# Editing a minibinder against a bacterial dehydratase

A phenylalanine on a helix marked the binding site of the target, a putative bacterial pterin-4-alpha-carbinolamine dehydratase. The site ran from that largely hydrophobic helix face, past a loop, to a neighbouring strand.

Target sequence: MKFTIEEIKDRLKRLEGWAYDEQGDRIWREFKFKNFREAMAFVLKVAFESEKVDHHPDILIEYNRVKIYLRTHSLNGVTEKDFNLAEKIEGIFGAG

The 63-residue minibinder met it with two helices and an N-terminal loop.

Starting sequence: DFNMKFTKKELKDMYKALSRIVKRNEEKYGKGSKSVKTLREILDIVADYFEEEFDEDFFEELQ

Backbone model:
């Protein structure tokens, strides 16, 4: 269920903008918005999707910048759930 | 767009999800971190929006 580093890097080839953080064993992306209001709306939509699929990212927000970090804590690594949620988050960002 | 209307269930779900994220961030970065403070402000906005839109006590509805 937990992906190897090679599997993560291979899957990241199809997920532009996302990177692998080896120290934290997680995938992540920074999203930049025009203003705080748009960053806040994005965070809320991500939170809603996270509750829907019962899988929650770490979210760091600084004004108009939002960093999303994904890993599966129960398995202490990156899994298919992380990539599935990353794709949904990309849809949220592209829609808005 | 935050101006979009949300149902009571959607607002409750967003609040619950964001609360879990805040709790995790507090454990990693401390309650005083800038990101945690910002996320808690967003939680307050969601609760205020609910109470203004529905004229009901948000936290009673969460119980």
């Amino acid at each position: 269920m937990k992906f190897t580093i090679e599997e993560i890097k291979d899957r990241l080839k199809r997920l532009e903008g996302w990177a692998y953080d080896e120290q934290g064993d997680r995938i992540w992306r920074e999203f930049k918005f025009k203003n705080f209001r748009e960053a806040m709306a994005f965070v809320l939509k991500v939170a809603f999707e996270s509750e829907k699929v019962d899988h929650h990212p770490d979210i760091l927000i600084e004004y108009n910048r939002v960093k999303i970090y994904l890993r599966t804590h129960s398995l202490n690594g990156v899994t298919e759930k992380d990539f599935n949620l990353a794709e949904k988050i990309e849809g949220i960002f592209g829609a808005g | 767009d935050f101006n979009m209307k949300f149902t009571k269930k959607e607002l409750k779900d967003m609040y619950k999800a964001l609360s879990r994220i805040v709790k995790r961030n507090e454990e990693k970065y401390g309650k005083g971190s800038k990101s945690v403070k910002t996320l808690r402000e967003i939680l307050d906005i969601v609760a205020d929006y609910f109470e203004e839109e529905f004229d009901e006590d948000f936290f009673e509805e969460l119980q």

All structures and outcomes described here were computed, not measured. Each round edited the binder, starting from the best design so far, and was compared with that design.

## 1. M14A and T38N

With M14A and T38N, computed binding went up sharply, and both were kept. In helix 1, Met14 had packed against target Leu44 and Phe48, which alanine only grazed. In helix 2, Asn38 retained threonine's contact with target Phe36 and exchanged packing on Ile61 for a hydrogen bond to the Tyr63 backbone. Binder Leu18 also reached target Ala47. Either edit could have supplied the gain.

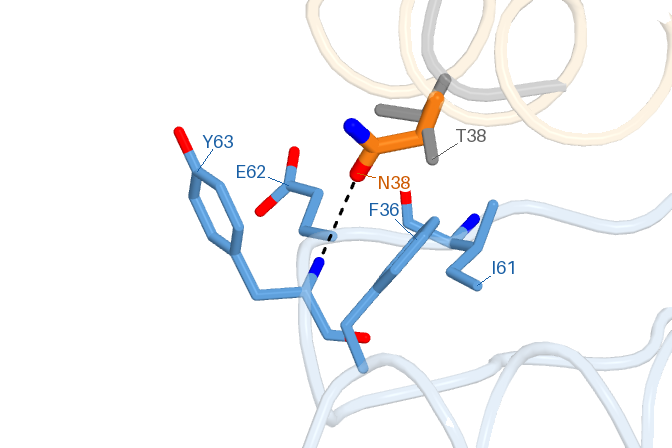
T38N, with the old side chain gray, the new one orange, and target Phe36, Ile61, Glu62 and Tyr63 blue. Each close-up shows one of several predicted models, with close polar atoms joined by dashes; the text goes by what most predictions agree on, which may be fewer bonds.

## 2. E10F and K16H

E10F with K16H ranked far worse and was dropped. In helix 1, Glu10 had rested on target Phe48, while Lys16 had brushed target Glu51. Pairing two aromatic rings might have seemed attractive, but the variant could not be placed reliably, leaving the cause unknown.

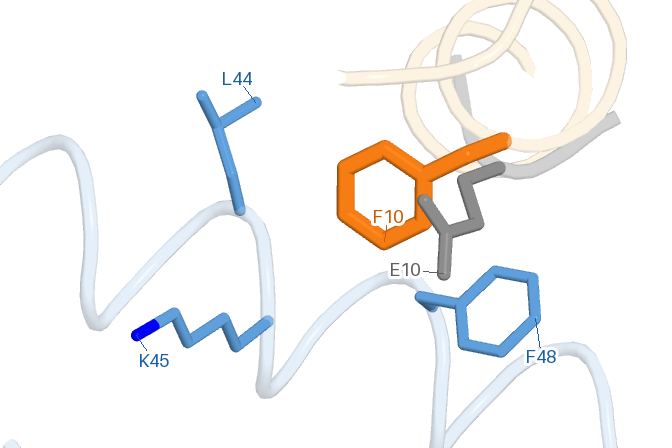
E10F beside target Leu44, Lys45 and Phe48.

## 3. F2W and A14S

F2W and A14S left computed binding about level and were not kept. In the binder's loop, Phe2 had covered target Met40 and Leu44, whereas tryptophan lay against Arg37. Binder Ser14 added a hydrogen bond to the target's Leu44 backbone. Gains and losses may have cancelled.

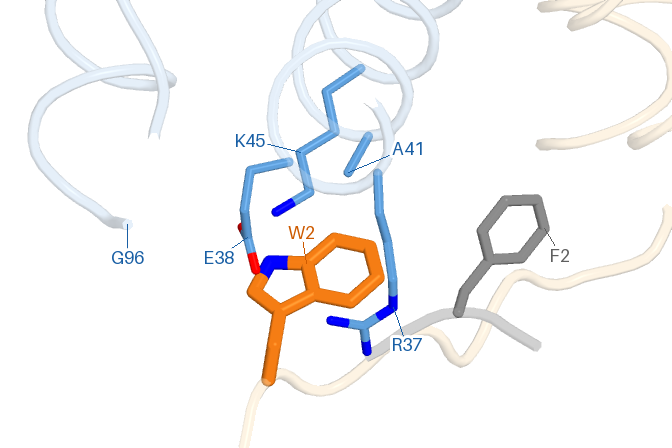
F2W near target Arg37, Ala41 and Lys45, with the old binder laid onto the new pose.

## 4. E41D and I42V

E41D plus I42V was predicted to impair binding severely and was discarded. In helix 2, Glu41 had touched target Phe36, and Ile42 had spanned target Phe36, Met40, Val43 and Leu44. No dependable complex emerged. Shortening both side chains may have left this hydrophobic patch poorly covered.

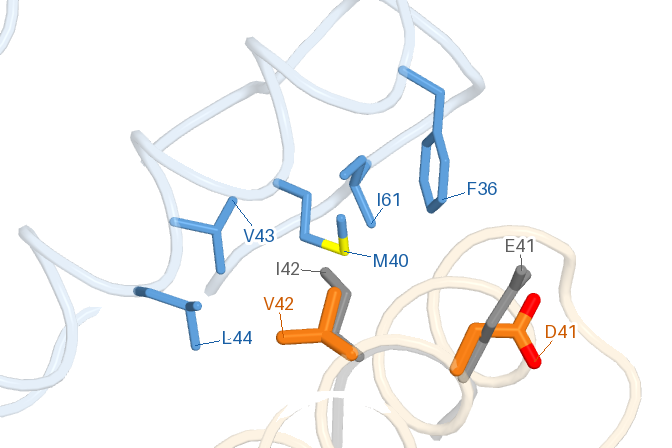
E41D and I42V beside target Phe36, Met40, Val43 and Leu44.

## 5. I21Y and S35V

The modelled interaction got much weaker with I21Y and S35V, so neither stayed. Ile21 in helix 1 had packed against target Ile59. Ser35 in helix 2 had touched target Leu60 and hydrogen-bonded to the Ile61 backbone. The variant's placement was uncertain, but tyrosine's bulk or valine's lack of a hydroxyl could have spoiled the fit along the strand.

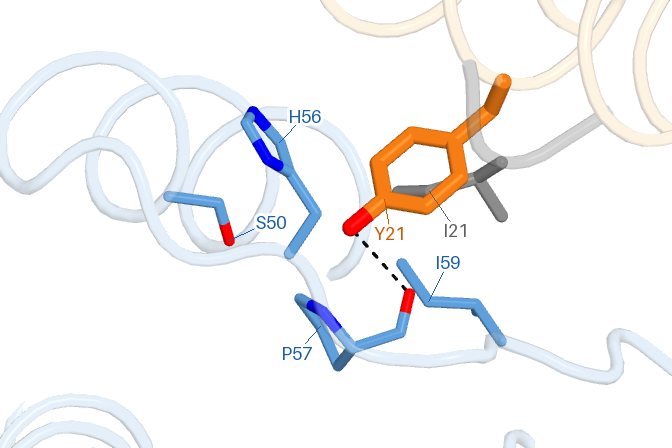
I21Y near target His56, Pro57 and Ile59.

## 6. A17G and R20K

A17G and R20K were expected to help, and both were carried forward. In helix 1, glycine loosened Ala17's contact with target Ala47. Lys20 preserved arginine's salt bridge to target Glu51 and its packing on His56, though not its hydrogen bond to that histidine. Binder Ile21 gained contacts with target Ala47, His56 and Pro57, suggesting that smaller neighbours let it settle closer.

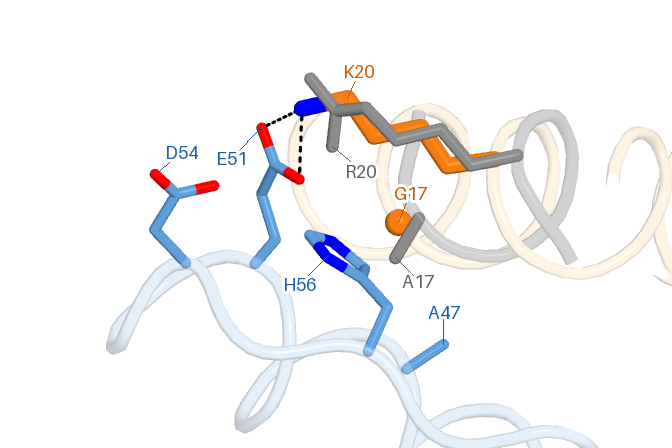
A17G and R20K facing target Ala47, Glu51, Asp54 and His56.

## 7. F6M and I42V

Computed binding went down with F6M and I42V, which were set aside. The loop's Phe6 had packed against target Leu44, whereas methionine merely skimmed Phe48. Binder Val42 held target Met40 but lost Phe36, Val43 and Leu44. As in round 4, isoleucine's extra carbon seemed useful, although I42V was not tested alone.

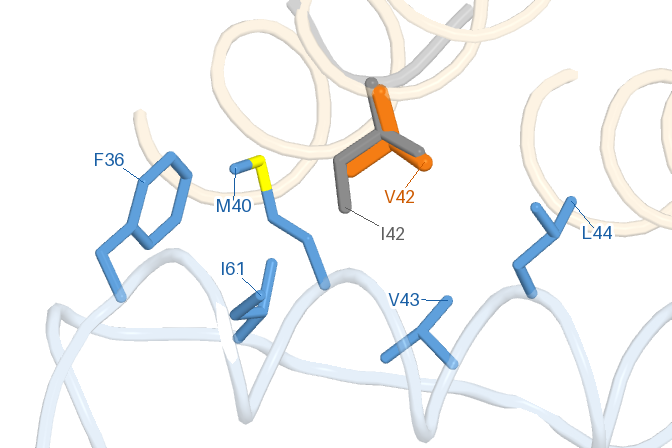
I42V among target Phe36, Met40, Val43 and Leu44.

## 8. D13T and K28R

D13T with K28R ranked better, and both helix 1 edits were adopted. Thr13 kept aspartate's contact with target Phe48 and added Glu51, where a neutral side chain plausibly fitted better than an acid. Arg28 remained near the target's positive Arg26, and both it and binder Arg24 lost salt bridges to target Asp58. Binder Ser35 gained a hydrogen bond to the target's Ile59 backbone. The contacts pointed toward Thr13 without isolating it.

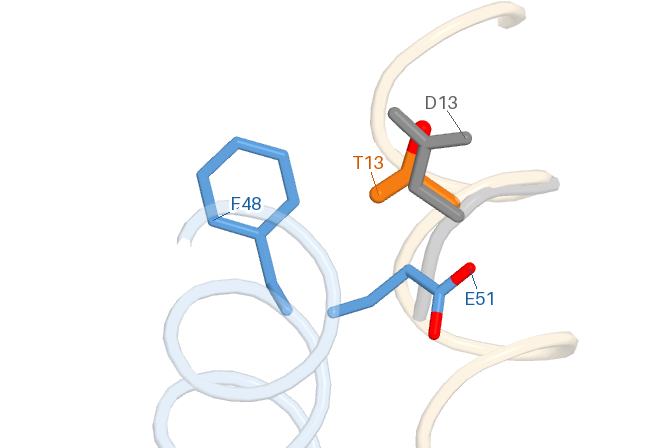
D13T beside target Phe48 and Glu51.

## 9. M4L and R28E

M4L and R28E made little difference to the ranking and were not retained. In the loop, Leu4 added target Lys45 to methionine's contacts with Ala41 and Leu44. Reversing the charge at binder position 28 apparently traded repulsion from target Arg26 for repulsion from Asp58.

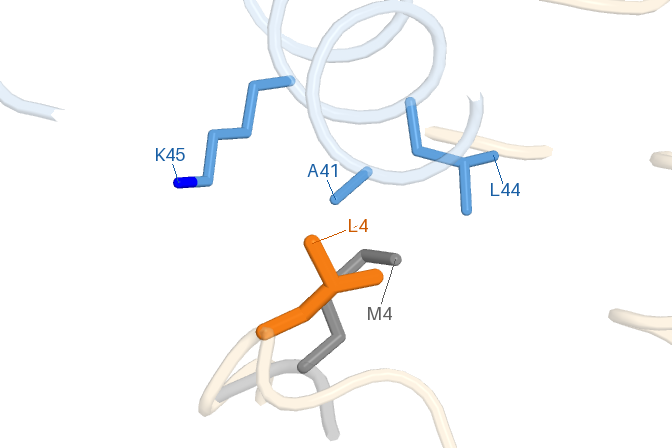
M4L against target Ala41, Leu44 and Lys45.

## 10. N38S and V46L

N38S and V46L, both in helix 2, were expected to hurt and were dropped. Asn38 had by now been hydrogen-bonding to the target's Ile61 backbone, and serine scarcely reached that residue. Binder Ser35 also lost its bond to target Ile59. Since Leu46 met target Leu44 as valine had, poorer anchoring to the strand seemed the likelier cause.

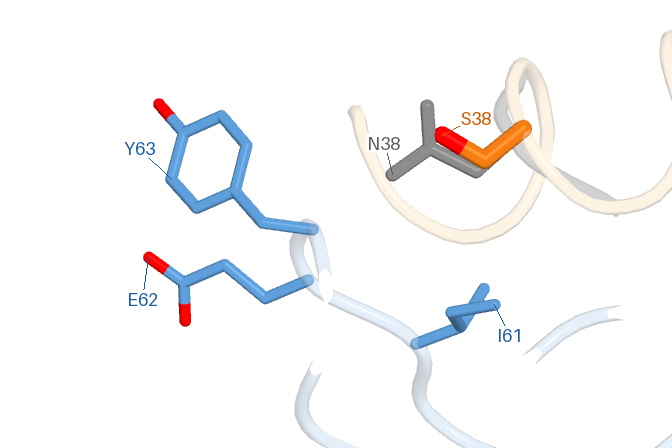
N38S near target Ile61, Glu62 and Tyr63.

## 11. A14W and L18I

Computed binding fell steeply with A14W and L18I, and the pair was rejected. In helix 1, Ala14 had sat against target Phe48, with Leu18 lightly touching target Val43, Leu44 and Ala47. The prediction gave no trustworthy arrangement. Tryptophan may have been too large for the space, though isoleucine's branching could also have contributed.

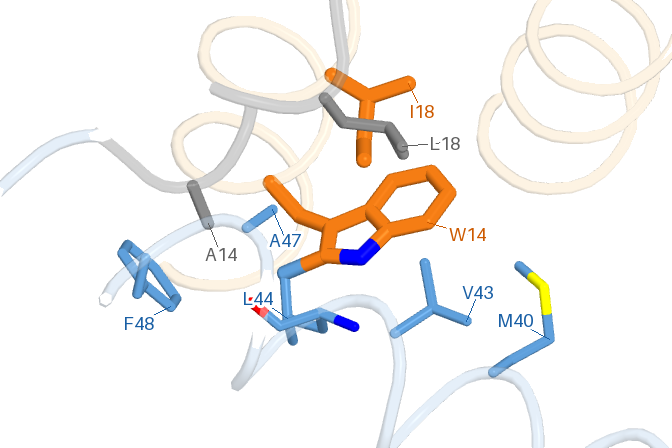
A14W and L18I facing target Val43, Leu44, Ala47 and Phe48.

## 12. A14M and K16R

After A14M and K16R, the modelled interaction was essentially unchanged, so neither was kept. Restored Met14 reached target Leu44 as well as Phe48, while binder Met4 and Phe6 lost their hold on Leu44. Arg16 lay against target Glu51 as lysine had. This tolerance of methionine hinted that T38N had mattered more in round 1, although the surrounding design had since changed.

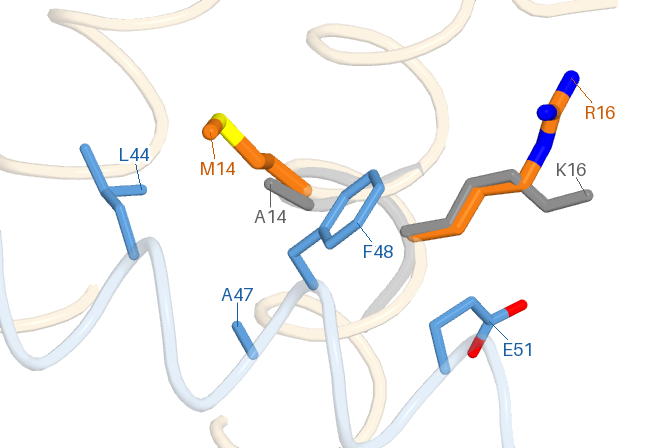
A14M and K16R beside target Leu44, Phe48 and Glu51.

## 13. F2M and A14E

F2M with A14E ranked worse and was abandoned. Met2 gave up phenylalanine's packing on target Met40, and binder Phe6 lost target Leu44 and Lys45. Glu14 added target Leu44 to alanine's contact with Phe48, but placing a charge against these hydrophobic residues probably carried a cost.

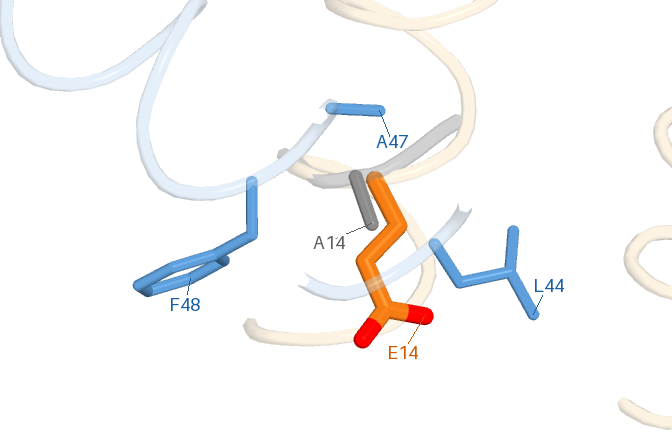
A14E near target Leu44, Ala47 and Phe48.

## 14. G17N and S35L

G17N and S35L were predicted to impair binding greatly and were discarded. Binder Gly17 had just grazed target Ala47, Glu51 and His56, while Ser35 had hydrogen-bonded to the target backbone at Ile59 and Ile61. The new contacts could not be established. Both replacements were larger, and leucine lacked a hydroxyl, so crowding and lost bonds were both plausible.

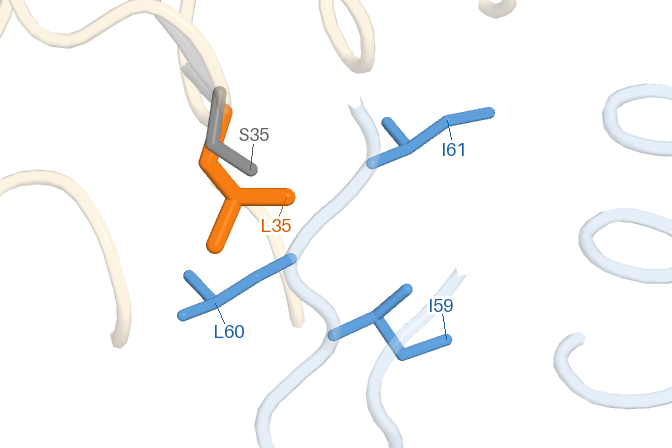
S35L beside target Ile59, Leu60 and Ile61, with the variant laid onto the earlier design's pose.

## 15. N25L and S35V

N25L plus S35V ranked far worse and went no further. Asn25 in helix 1 had joined Ser35 in hydrogen-bonding to the target's Ile59 backbone. No convincing binding mode was found. Exposed backbone groups need polar partners, which these hydrocarbon side chains could not provide, and this probably contributed.

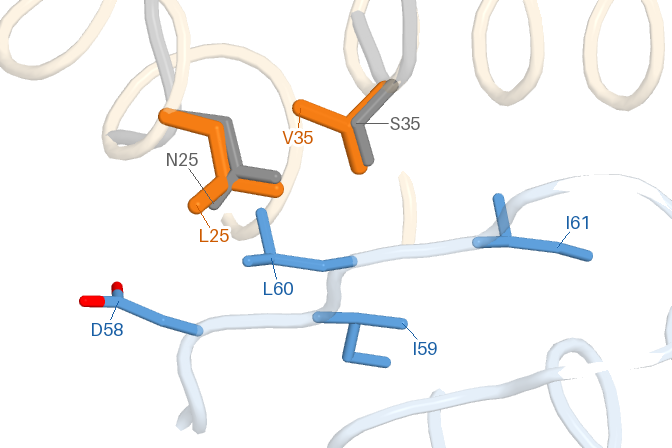
N25L and S35V along target Asp58 to Ile61, with the variant laid onto the earlier design's pose.

## 16. F6Y and K16N

Computed binding held roughly steady with F6Y and K16N, which were not adopted. Tyr6 loosened phenylalanine's contacts with target Leu44, Lys45 and Phe48, and Asn16 drew back from target Glu51. Binder Asn38 moved its backbone hydrogen bond from target Ile61 to Tyr63 and packed against Phe36 and Ile61, perhaps compensating.

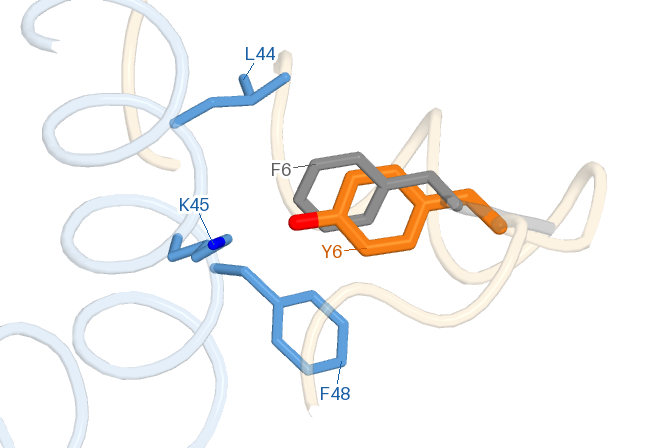
F6Y near target Leu44, Lys45 and Phe48.

## 17. E10Q and K20N

The modelled interaction got weaker with E10Q and K20N, and both were dropped. Gln10 rested on target Phe48 just as glutamate had. Asn20 still touched target His56 but replaced lysine's salt bridge to Glu51 with a hydrogen bond, suggesting that the charge mattered. Binder Ser35 also lost its bond to target Ile61.

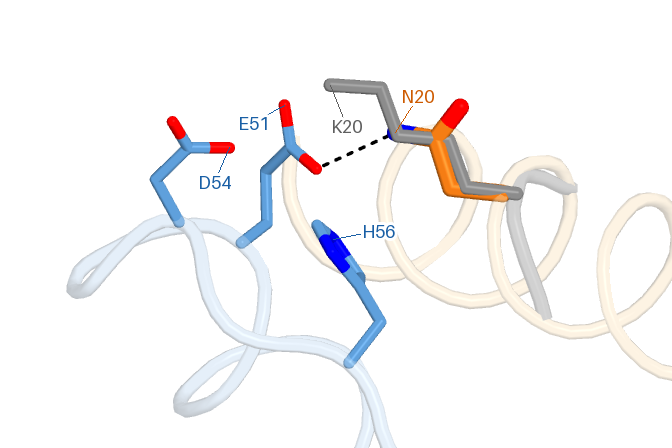
K20N beside target Glu51, Asp54 and His56.

## 18. L18M and K20L

L18M and K20L were expected to hurt and were left behind. Met18 packed more fully than leucine against target Val43, Leu44 and Ala47. Leu20 retained target His56 but gave up the Glu51 salt bridge, and binder Ser35 lost its bond to target Ile59. Extra hydrophobic contact apparently did not repay these losses.

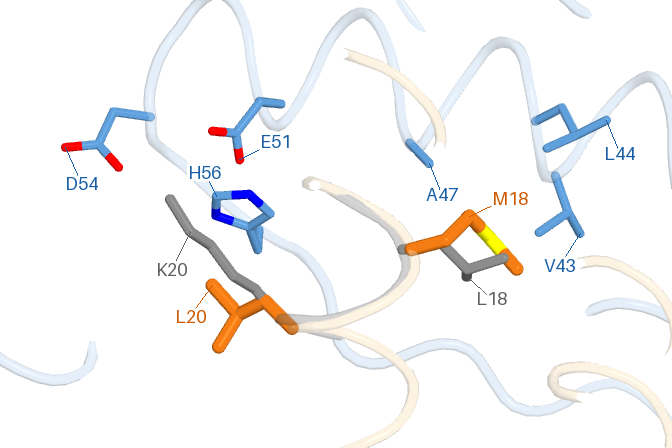
L18M and K20L facing target Val43, Leu44, Ala47, Glu51 and His56.

## 19. K16V and K20Y

With K16V and K20Y, computed binding went down, and neither was kept. Val16 maintained contact with target Glu51, while Tyr20 lay against target His56 without the salt bridge. Binder Ser35 again lost its bond to target Ile59. Every uncharged replacement for Lys20 had thus ranked worse, though always alongside another edit.

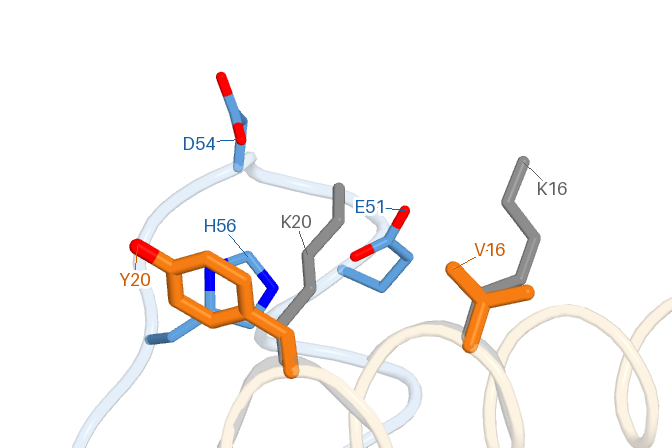
K16V and K20Y near target Glu51, Asp54 and His56.

## What the target wanted from a binder

The best design overall came from round 8 and carried D13T, M14A, A17G, R20K, K28R and T38N. It ranked far better than the start, and its interface was predicted with confidence.

Final sequence: DFNMKFTKKELKTAYKGLSKIVKRNEERYGKGSKSVKNLREILDIVADYFEEEFDEDFFEELQ

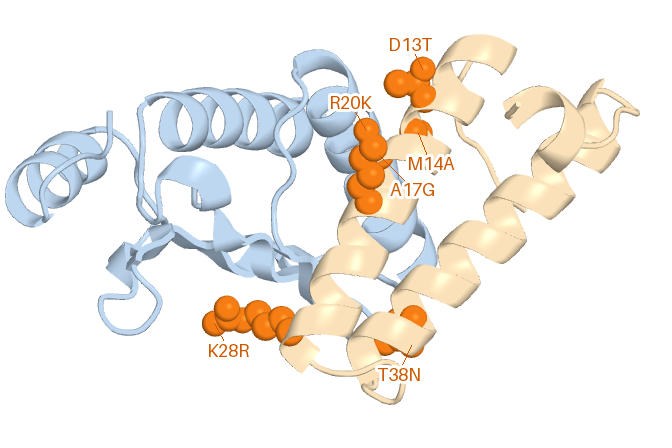
The final complex, with the target pale blue, the binder pale orange, and side chains that differ from the start as orange spheres.

Along the target's backbone from Ile59 to Tyr63, the predictions favored compact hydrogen-bonding side chains: binder Asn25, Ser35 and Asn38. They favored a positive charge at binder position 20, opposite target Glu51. Hydrophobic packing came from Ile21 near target Ile59, from Ile42 on the target's Phe36, Met40 and Leu44 patch, and from the binder loop's Phe2, Met4 and Phe6. Facing target Ala47, Phe48 and Glu51, the preferred design had neutral Thr13 and small Ala14 and Gly17, although position 14 also tolerated serine and methionine.

Because edits came in pairs, these preferences remained inferences. The predictions argued against hydrophobic replacements for Ser35, shortening Asn38 or Ile42, neutralizing Lys20, and placing tryptophan or glutamate at binder position 14.